Designing a nanobody against TonB

The target is protein TonB from Catalinimonas alkaloidigena, possibly a single domain of it. The binding site combines two helical stretches with nearby loops and a small part of a strand.

Target sequence: MPEPVGGKAAFGNYLSKTLTYPKLARKEKIQGRVFVEFIVEKDGSLTNARIVKGIGGGCDEEALKAINASSPWIPGKHEGTLTRVRMIIPITFTL

Starting nanobody (VHH): EVQLVESGGGLVQPGGSLRLSCAASGRTSGVHSAGWYRQAPGKGRELVAGILLRGGSTGYADSVKGRFTISRDNAKNTLYLQMNSLRPEDTAVYYCAFFSLRESRSRIVTYYYWGQGTLVTVSS

In silico complex, binder last:
């Protein structure tokens, strides 16, 4: 399976440092999880990033920026061969 | 507007070491990560190592774990790849890449800046 640079723990730390709570979302007290779908290509690049379930208030855009800025990822393998992998990652916004 | 120049490649015997450098110039303010790639003859380009410039987290392809180390000079926009215990299968042209976000027509995409490459040959 693909892994972010630094592994899962470092990815969580990366998100906490990178995500900015949008002013509108904070004002309207919007919280929840934004689900981002993307493909990790064989070369570790991220393509086709999109929101499959969002919460609005600007959070969806912040989640997309954070995912794209986490590239490259270590690509996935299937039986020893590099392969494209579709990922869905929840990005949590909590006040 | 980012220009990348790799150096440090050459011929080395199996078991040897090389240190690759990638000097970046131009406007790098939007760059969020960097990496080293390699391309052997007849093969596609593969990610060797990546680094997030914020926080310094690193990741490696399985084929080079424990042998290669990616690092960055904090005072300069210079990326390094220390390659130890080199094997003939490490023979390739090595490219550095810098990654930035680009906003185009309400889309956010990753834009890549590439160097010209530096050849590493591992042979007896």
């Amino acid at each position: 399976m693909p892994e972010p640079v630094g592994g899962k723990a470092a990815f969580g730390n990366y998100l906490s440092k990178t995500l900015t709570y949008p002013k509108l979302a904070r004002k309207e007290k919007i919280q929840g999880r934004v689900f981002v779908e993307f493909i990790v290509e064989k070369d570790g690049s991220l393509t086709n990033a999109r929101i499959v379930k969002g919460i609005g208030g600007g959070c969806d855009e912040e989640a997309l920026k954070a995912i794209n800025a986490s590239s490259p990822w270590i690509p996935g393998k299937h039986e020893g061969t590099l392969t494209r992998v579709r990922m869905i990652i929840p990005i949590t916004f909590t006040l | 507007e980012v220009q990348l120049v790799e150096s440090g490649g050459g011929l080395v015997q199996p078991g040897g070491s090389l240190r690759l450098s990638c000097a970046a110039s131009g406007r790098t303010s939007g760059v969020h990560s960097a990496g080293w790639y390699r391309q052997a003859p007849g093969k596609g380009r593969e990610l060797v190592a990546g680094i997030l410039l914020r926080g310094g987290s690193t990741g490696y392809a399985d084929s080079v774990k424990g042998r290669f180390t990616i690092s960055r000079d904090n005072a300069k926009n210079t990326l390094y790849l220390q390659m130890n215990s080199l094997r003939p299968e490490d023979t390739a042209v090595y490219y550095c890449a810098f990654f930035s976000l680009r906003e185009s027509r309400s889309r956010i995409v990753t834009y890549y800046y590439w160097g010209q490459g530096t050849l590493v040959t591992v042979s007896s």

Numbering runs sequentially along each chain and follows no antibody scheme. All structures and outcomes here are computed rather than measured, so real binding may differ.

In the starting complex, the binder's His32, Ser33, Tyr37 and Thr58 hydrogen-bond to the target backbone at Ala69, Ser71, Asp43 and Gly6, respectively. Binder Leu52, in CDR2, rests against target Val5, Tyr14 and Ser70. Framework Leu47 covers target Pro72 and Ile74, while CDR3 reaches the target helix carrying Lys65, Asn68 and Ala69. Each variant below mutates the incumbent, the best binder so far, and is compared with it.

1. In a word, the prediction for G55I is better. The CDR2 glycine has no lasting contact with the target, whereas isoleucine lies against target Tyr14 and Lys17. An aromatic ring and the hydrocarbon stem of a lysine both suit a nonpolar partner, which probably outweighs the loss of binder Ser57's contact with target Val5. This variant becomes the incumbent.

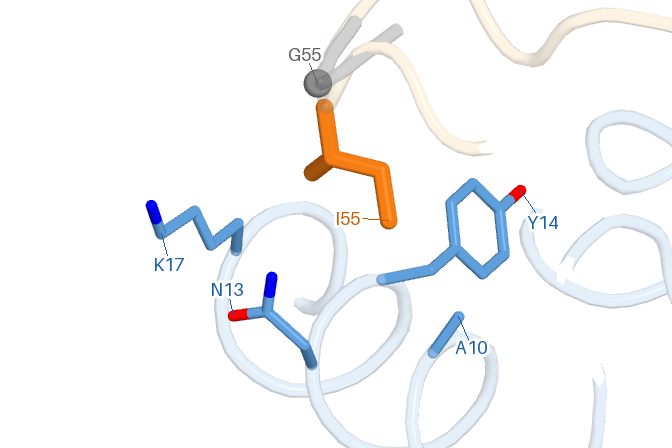
G55I beside target Ala10, Asn13, Tyr14 and Lys17, with the old side chain gray, the new one orange and target residues blue. In every panel, a dashed line is a polar contact in that particular model; the discussion ignores those that don't recur across predictions.

2. A quick look at S104T: it seems neutral for predicted binding. Neither serine nor threonine at this CDR3 position keeps in touch with the target, so the added methyl group presumably has nothing to engage. The incumbent stays.

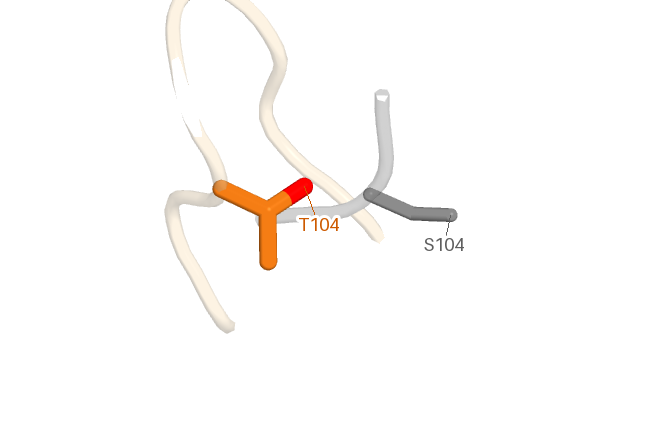
S104T with the old binder laid onto the new pose, and no target residue near enough to draw.

3. Bearing S33M, the nanobody is predicted to bind far less strongly. Methionine in CDR1 touches target Val5, Ser71 and Pro72 but gives up serine's hydrogen bond to the backbone of target Ser71. Binder Leu52 also leaves target Ser70, and binder Tyr112 leaves target Ser45. The bulk appears to disturb a close fit, and serine is kept.

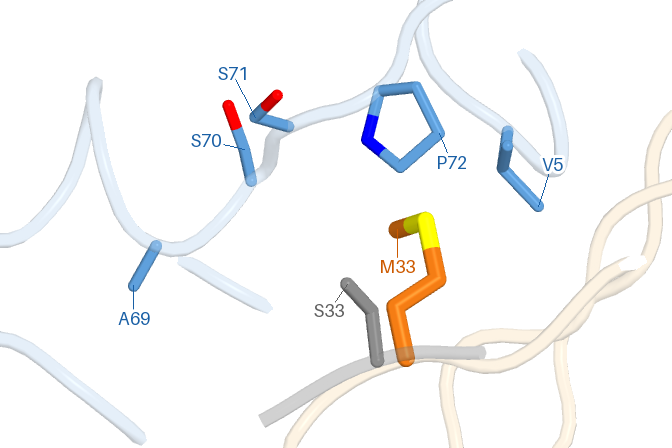
S33M with target Val5, Ser70, Ser71 and Pro72.

4. For S33I, the short verdict is much worse predicted binding. Isoleucine meets target Ser70, Ser71 and Pro72, but the backbone hydrogen bond again disappears. Binder His32 loses its packing against target Ala69, and binder Leu52 parts from target Tyr14 and Ser70. Nonpolar contact seems a poor replacement for a well-placed hydroxyl, and the incumbent stands.

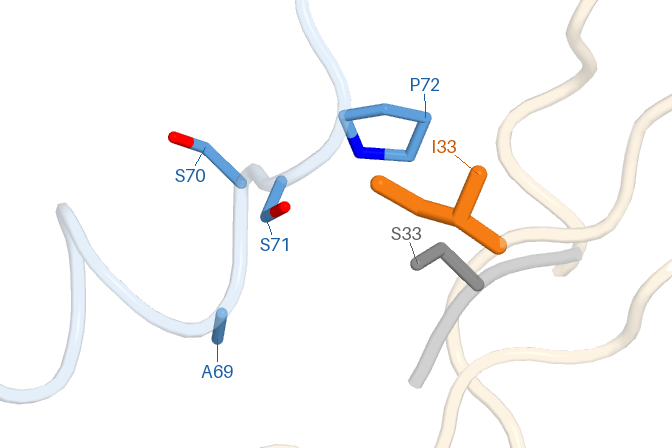
S33I beside the target stretch from Ala69 to Pro72.

5. At a glance, I51E seems to leave computed binding about the same. Both residues only graze target Val5. Although this position lies in CDR2, it apparently contributes too little to the interface for a new charge to matter. The mutation is not carried forward.

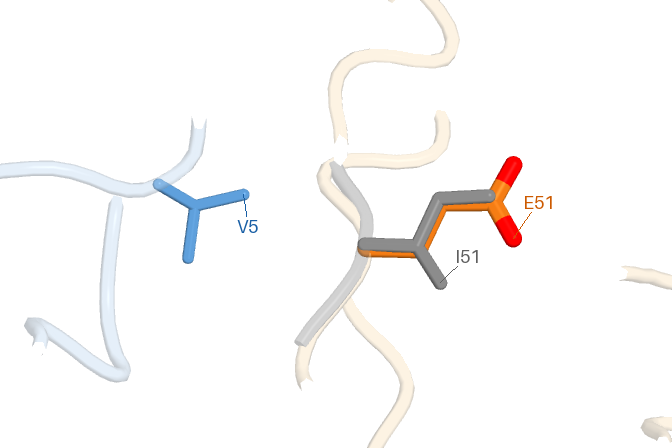
I51E with target Val5.

6. With V109T and T110S together, the nanobody is expected to bind more strongly. Binder position 109 has no persistent target contact before or after, and Ser110 lacks the hydrogen bond that Thr110 makes to the backbone of target Asn68. The contacts do not explain the gain, and neither CDR3 mutation can be credited alone. Both enter the incumbent.

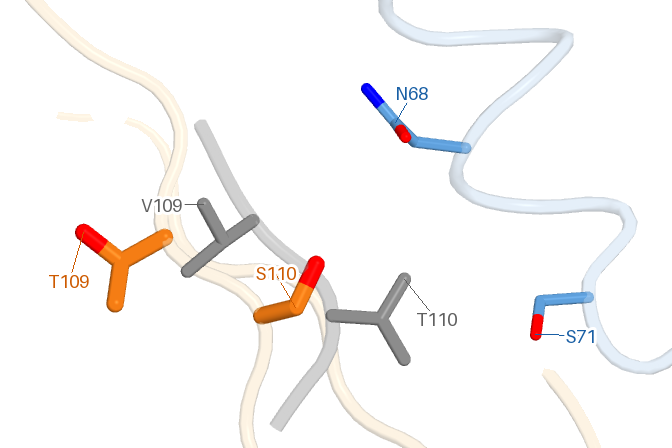
V109T and T110S with target Asn68 and Ser71.

7. One word covers the prediction for V31T: neutral. Threonine resembles valine in shape while adding a hydroxyl, and neither holds a contact with the target from this CDR1 position. The incumbent retains valine.

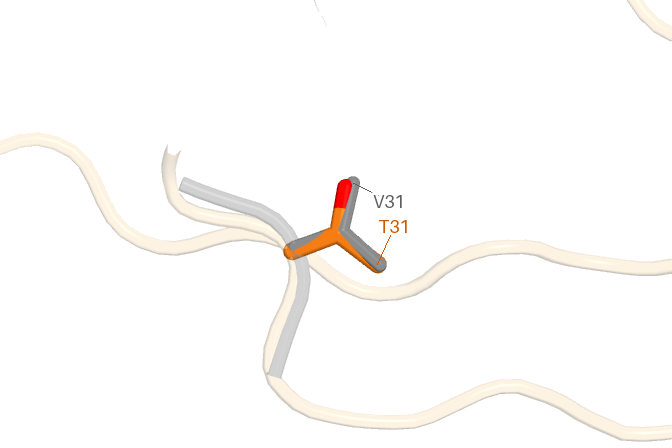
V31T, with no target residue close enough to appear.

8. A brief assessment of L52F with I55Y: the pair seems to hurt predicted binding badly. Binder Leu52 touches target Val5, Tyr14 and Ser70, but phenylalanine keeps only Ser70. Binder Tyr55 retains target Tyr14 and Lys17 but misses Ala10, which isoleucine reaches in the incumbent. Binder Arg54 loses target Lys17 and Thr18, and binder Ser57 loses its hydrogen bond to the backbone of target Val5, although binder Ser110 gains one to the backbone of target Asn68. Two rings may overcrowd CDR2, and neither is kept.

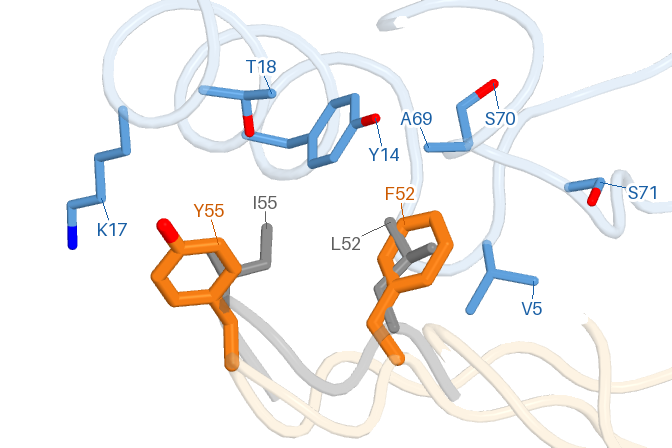
L52F and I55Y with target Val5, Tyr14, Lys17, Thr18 and Ser70.

9. Carrying S33E, the nanobody has far weaker predicted binding. The variant cannot be placed reliably on the target, so its contacts are unknown. Plausibly, a long, charged side chain that cannot donate a hydrogen bond is ill suited to replace serine against the backbone of target Ser71. The incumbent is unchanged.

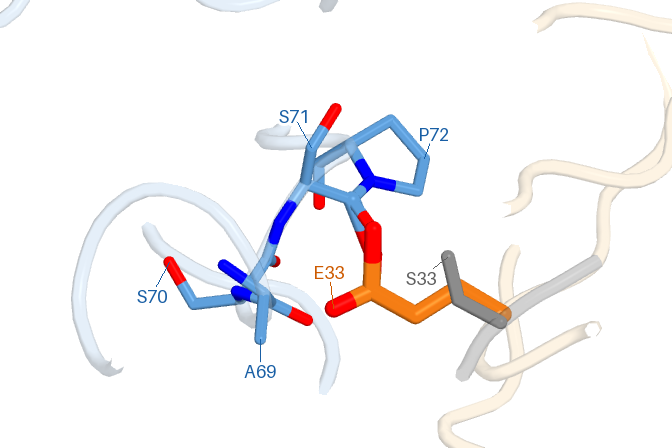
S33E with target Ala69, Ser70, Ser71 and Pro72.

10. Summed up in a word, the prediction for I55Y alone is worse. Tyrosine keeps target Tyr14 and Lys17 and adds a hydrogen bond to target Thr18, but drops target Ala10. Binder Arg54 again loses target Lys17 and Thr18, and binder Ser57 its bond to the target backbone. The new bond apparently cannot repay these losses, so isoleucine stays. The decline is milder than in variant 8, suggesting that L52F adds harm there.

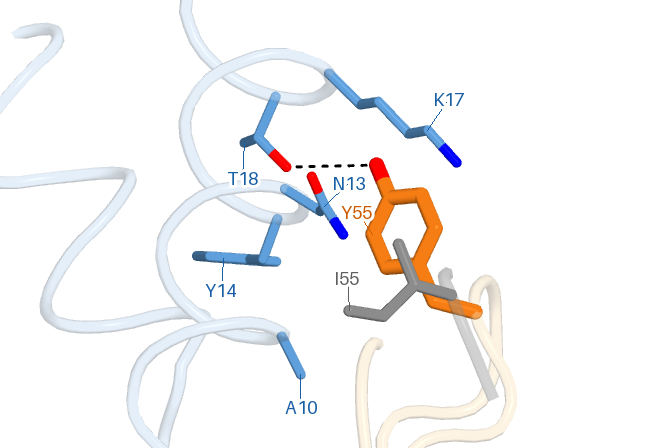
I55Y with target Ala10, Tyr14, Lys17 and Thr18.

11. A quick reading of G50L: it seems to help modelled binding. Glycine scarcely reaches target Val5, while leucine settles against target Val5, Pro72 and Trp73, probably filling a vacant nonpolar space. The binder's other contacts adjust: Leu47 trades target Pro72 for Pro75, Arg54 shifts its packing from target Lys17 to Tyr14, and His32 exchanges packing against target Ser71 for a hydrogen bond to its backbone. This variant becomes the incumbent.

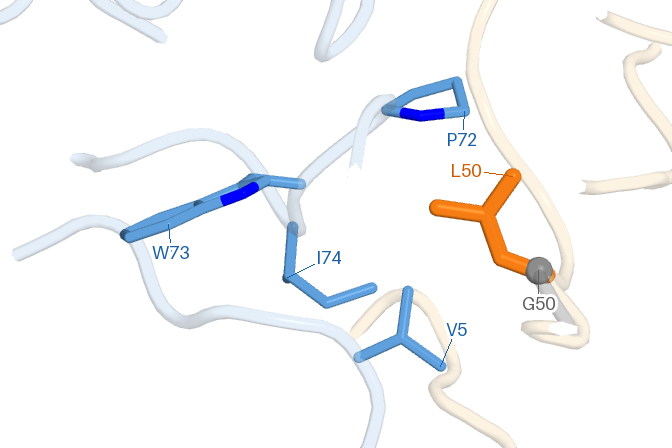
G50L with target Val5, Pro72, Trp73 and Ile74.

12. Given both L52Q and S57W, the nanobody is computed to bind much more weakly. Glutamine keeps target Val5 but loses Tyr14 and Ser70. Tryptophan lies against target Gly6 and Ala10, abandoning serine's packing and backbone hydrogen bond at target Val5. Binder Arg54 loses target Tyr14 and its bond to the backbone of target Lys17, and binder Ile55 loses target Ala10. Either mutation could be responsible, and both are discarded.

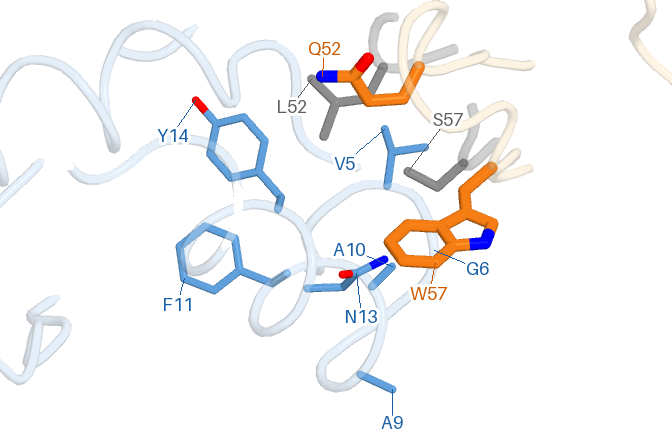
L52Q and S57W with target Val5, Gly6, Ala10 and Tyr14.

13. Put briefly, the prediction for S57Q is far worse. Glutamine touches target Ala10 in place of serine's packing and hydrogen bond at target Val5. Meanwhile, binder Ile55 loses that same alanine and binder Arg54 loses target Tyr14. Glutamine can form hydrogen bonds, but it is probably too long to make this one. Serine remains.

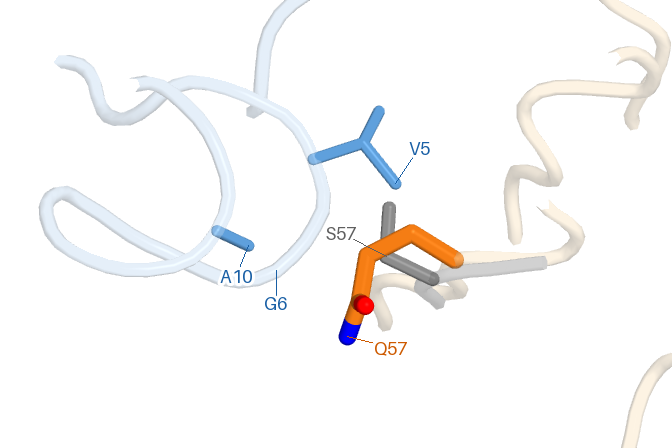
S57Q with target Val5, Gly6 and Ala10.

14. On a quick pass, L101V with I108V seems to hurt predicted binding. Binder Leu101 rests against target Asn68 and Ala69, whereas valine merely brushes Asn68. Binder position 108 moves from target Lys65 to Asn68, and binder Leu52 loses target Ser70. Shorter CDR3 side chains likely cover this helix less well, though their separate effects are unknown. Neither is adopted.

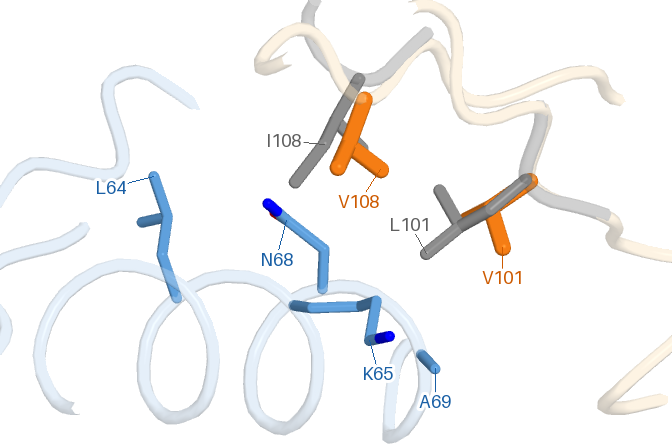
L101V and I108V with target Leu64, Lys65, Asn68 and Ala69.

15. With S57R in place, the nanobody is expected to bind far less tightly. No dependable arrangement of the complex emerges, so new contacts cannot be assigned. Arginine is presumably too large for the spot where serine bonds to the backbone of target Val5. The incumbent holds.

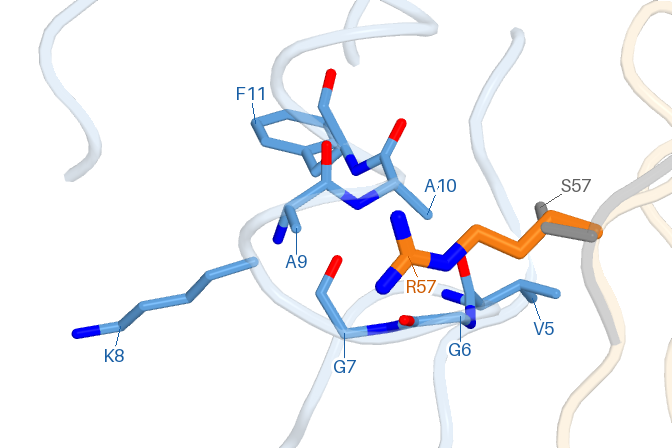
S57R laid onto the earlier design's pose, with the target stretch from Val5 to Phe11.

16. The prediction for S57E comes down to two words: much worse. This variant's placement is also too uncertain to interpret. Since both positive and negative replacements fare poorly, size and the loss of serine's hydroxyl are likelier causes than the sign of the charge. The mutation is dropped.

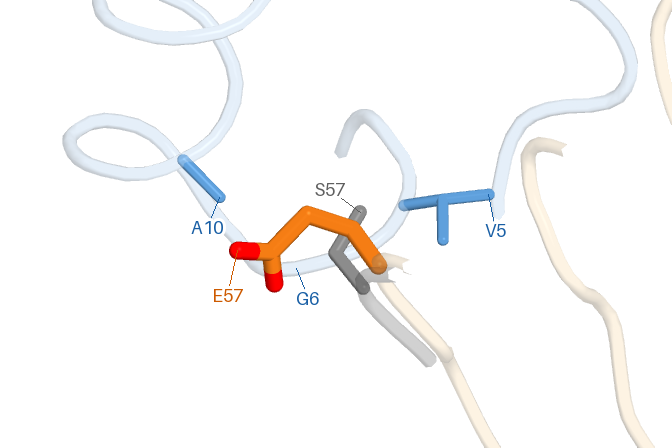
S57E with target Val5, Gly6 and Ala10.

17. A quick check of S57N: it seems to weaken modelled binding greatly. Asparagine still touches target Val5, but its hydrogen bond goes to the backbone of target Ala10 instead. Binder Arg54 and Ile55 lose target Tyr14 and Ala10, respectively, and binder Asp62 loses its salt bridge with target Lys77. Even a modest enlargement appears to shift the interface, so the incumbent keeps serine.

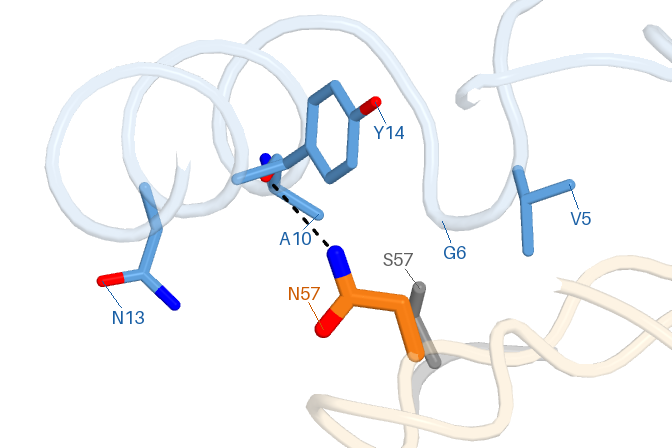
S57N with target Val5, Gly6, Ala10 and Tyr14.

18. Bearing S33I, now on a background that includes Leu50, the nanobody is predicted to bind far less strongly. Isoleucine touches target Pro72 and forfeits the bond to the backbone of target Ser71. Binder Leu50 gains target Ile74, but binder Leu52 loses target Tyr14 and Ser70, and binder Tyr37 its packing against target Asp43. The preference for serine seems to hold across backgrounds, and the incumbent stays.

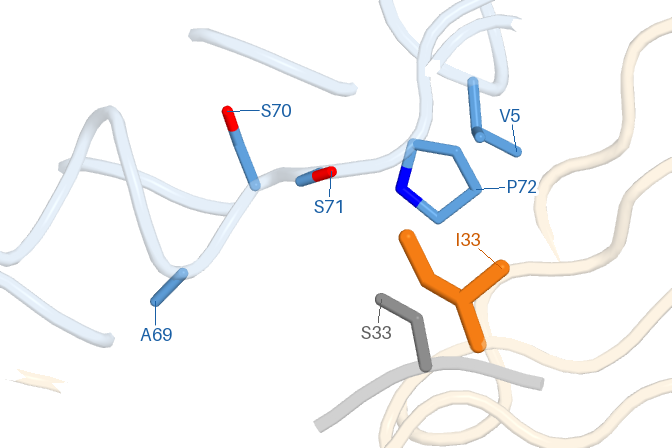
S33I with target Val5, Ser70, Ser71 and Pro72.

The best design is variant 11, which carries G50L, G55I, V109T and T110S. Its predicted binding is far better than that of the starting nanobody, and its interface is modelled with confidence.

Final sequence: EVQLVESGGGLVQPGGSLRLSCAASGRTSGVHSAGWYRQAPGKGRELVALILLRIGSTGYADSVKGRFTISRDNAKNTLYLQMNSLRPEDTAVYYCAFFSLRESRSRITSYYYWGQGTLVTVSS

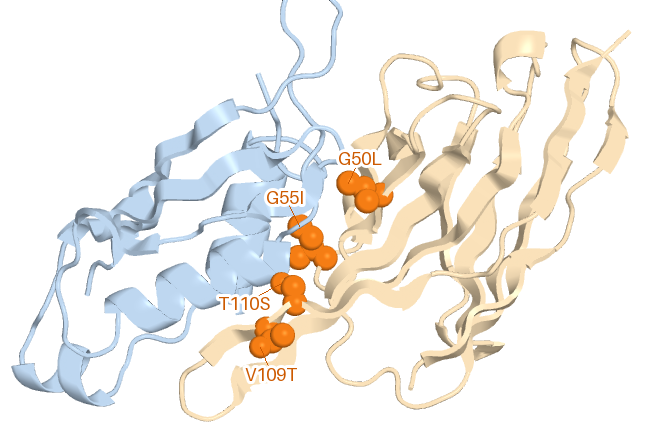
The final complex, with the target pale blue, the binder pale orange and side chains that differ from the start as orange spheres.

What does this target want from a binder? The predictions favor aliphatic side chains in CDR2: Leu50 against target Val5, Pro72 and Trp73, Leu52 against target Val5, Tyr14 and Ser70, and Ile55 against target Ala10 and Tyr14. Two of these replace glycines beside nonpolar target surface. The predictions also strongly favor serine at binder positions 33 and 57, where a small residue hydrogen-bonds to the target backbone at Ser71 and Val5.

Around this core, the binder's His32, Tyr37, Arg54 and Thr58 make further bonds to the target backbone, and its Asp62 and Glu103 pair with target Lys77 and Lys65, although no variant tests these positions. In CDR3, Leu101 and Ile108 are preferred over a pair of valines, and Thr109 with Ser110 is favored for reasons the contacts leave open. The mutations tried at binder positions 31, 51 and 104 make little difference.

The predictions argue against enlarging either of the binder's anchoring serines, whether with nonpolar, polar or charged residues, and against tyrosine at its position 55. Replacing binder Leu52 also looks risky, though that evidence comes only from paired mutations. Overall, they favor filling empty nonpolar space while leaving the existing hydrogen bonds at those two serines undisturbed.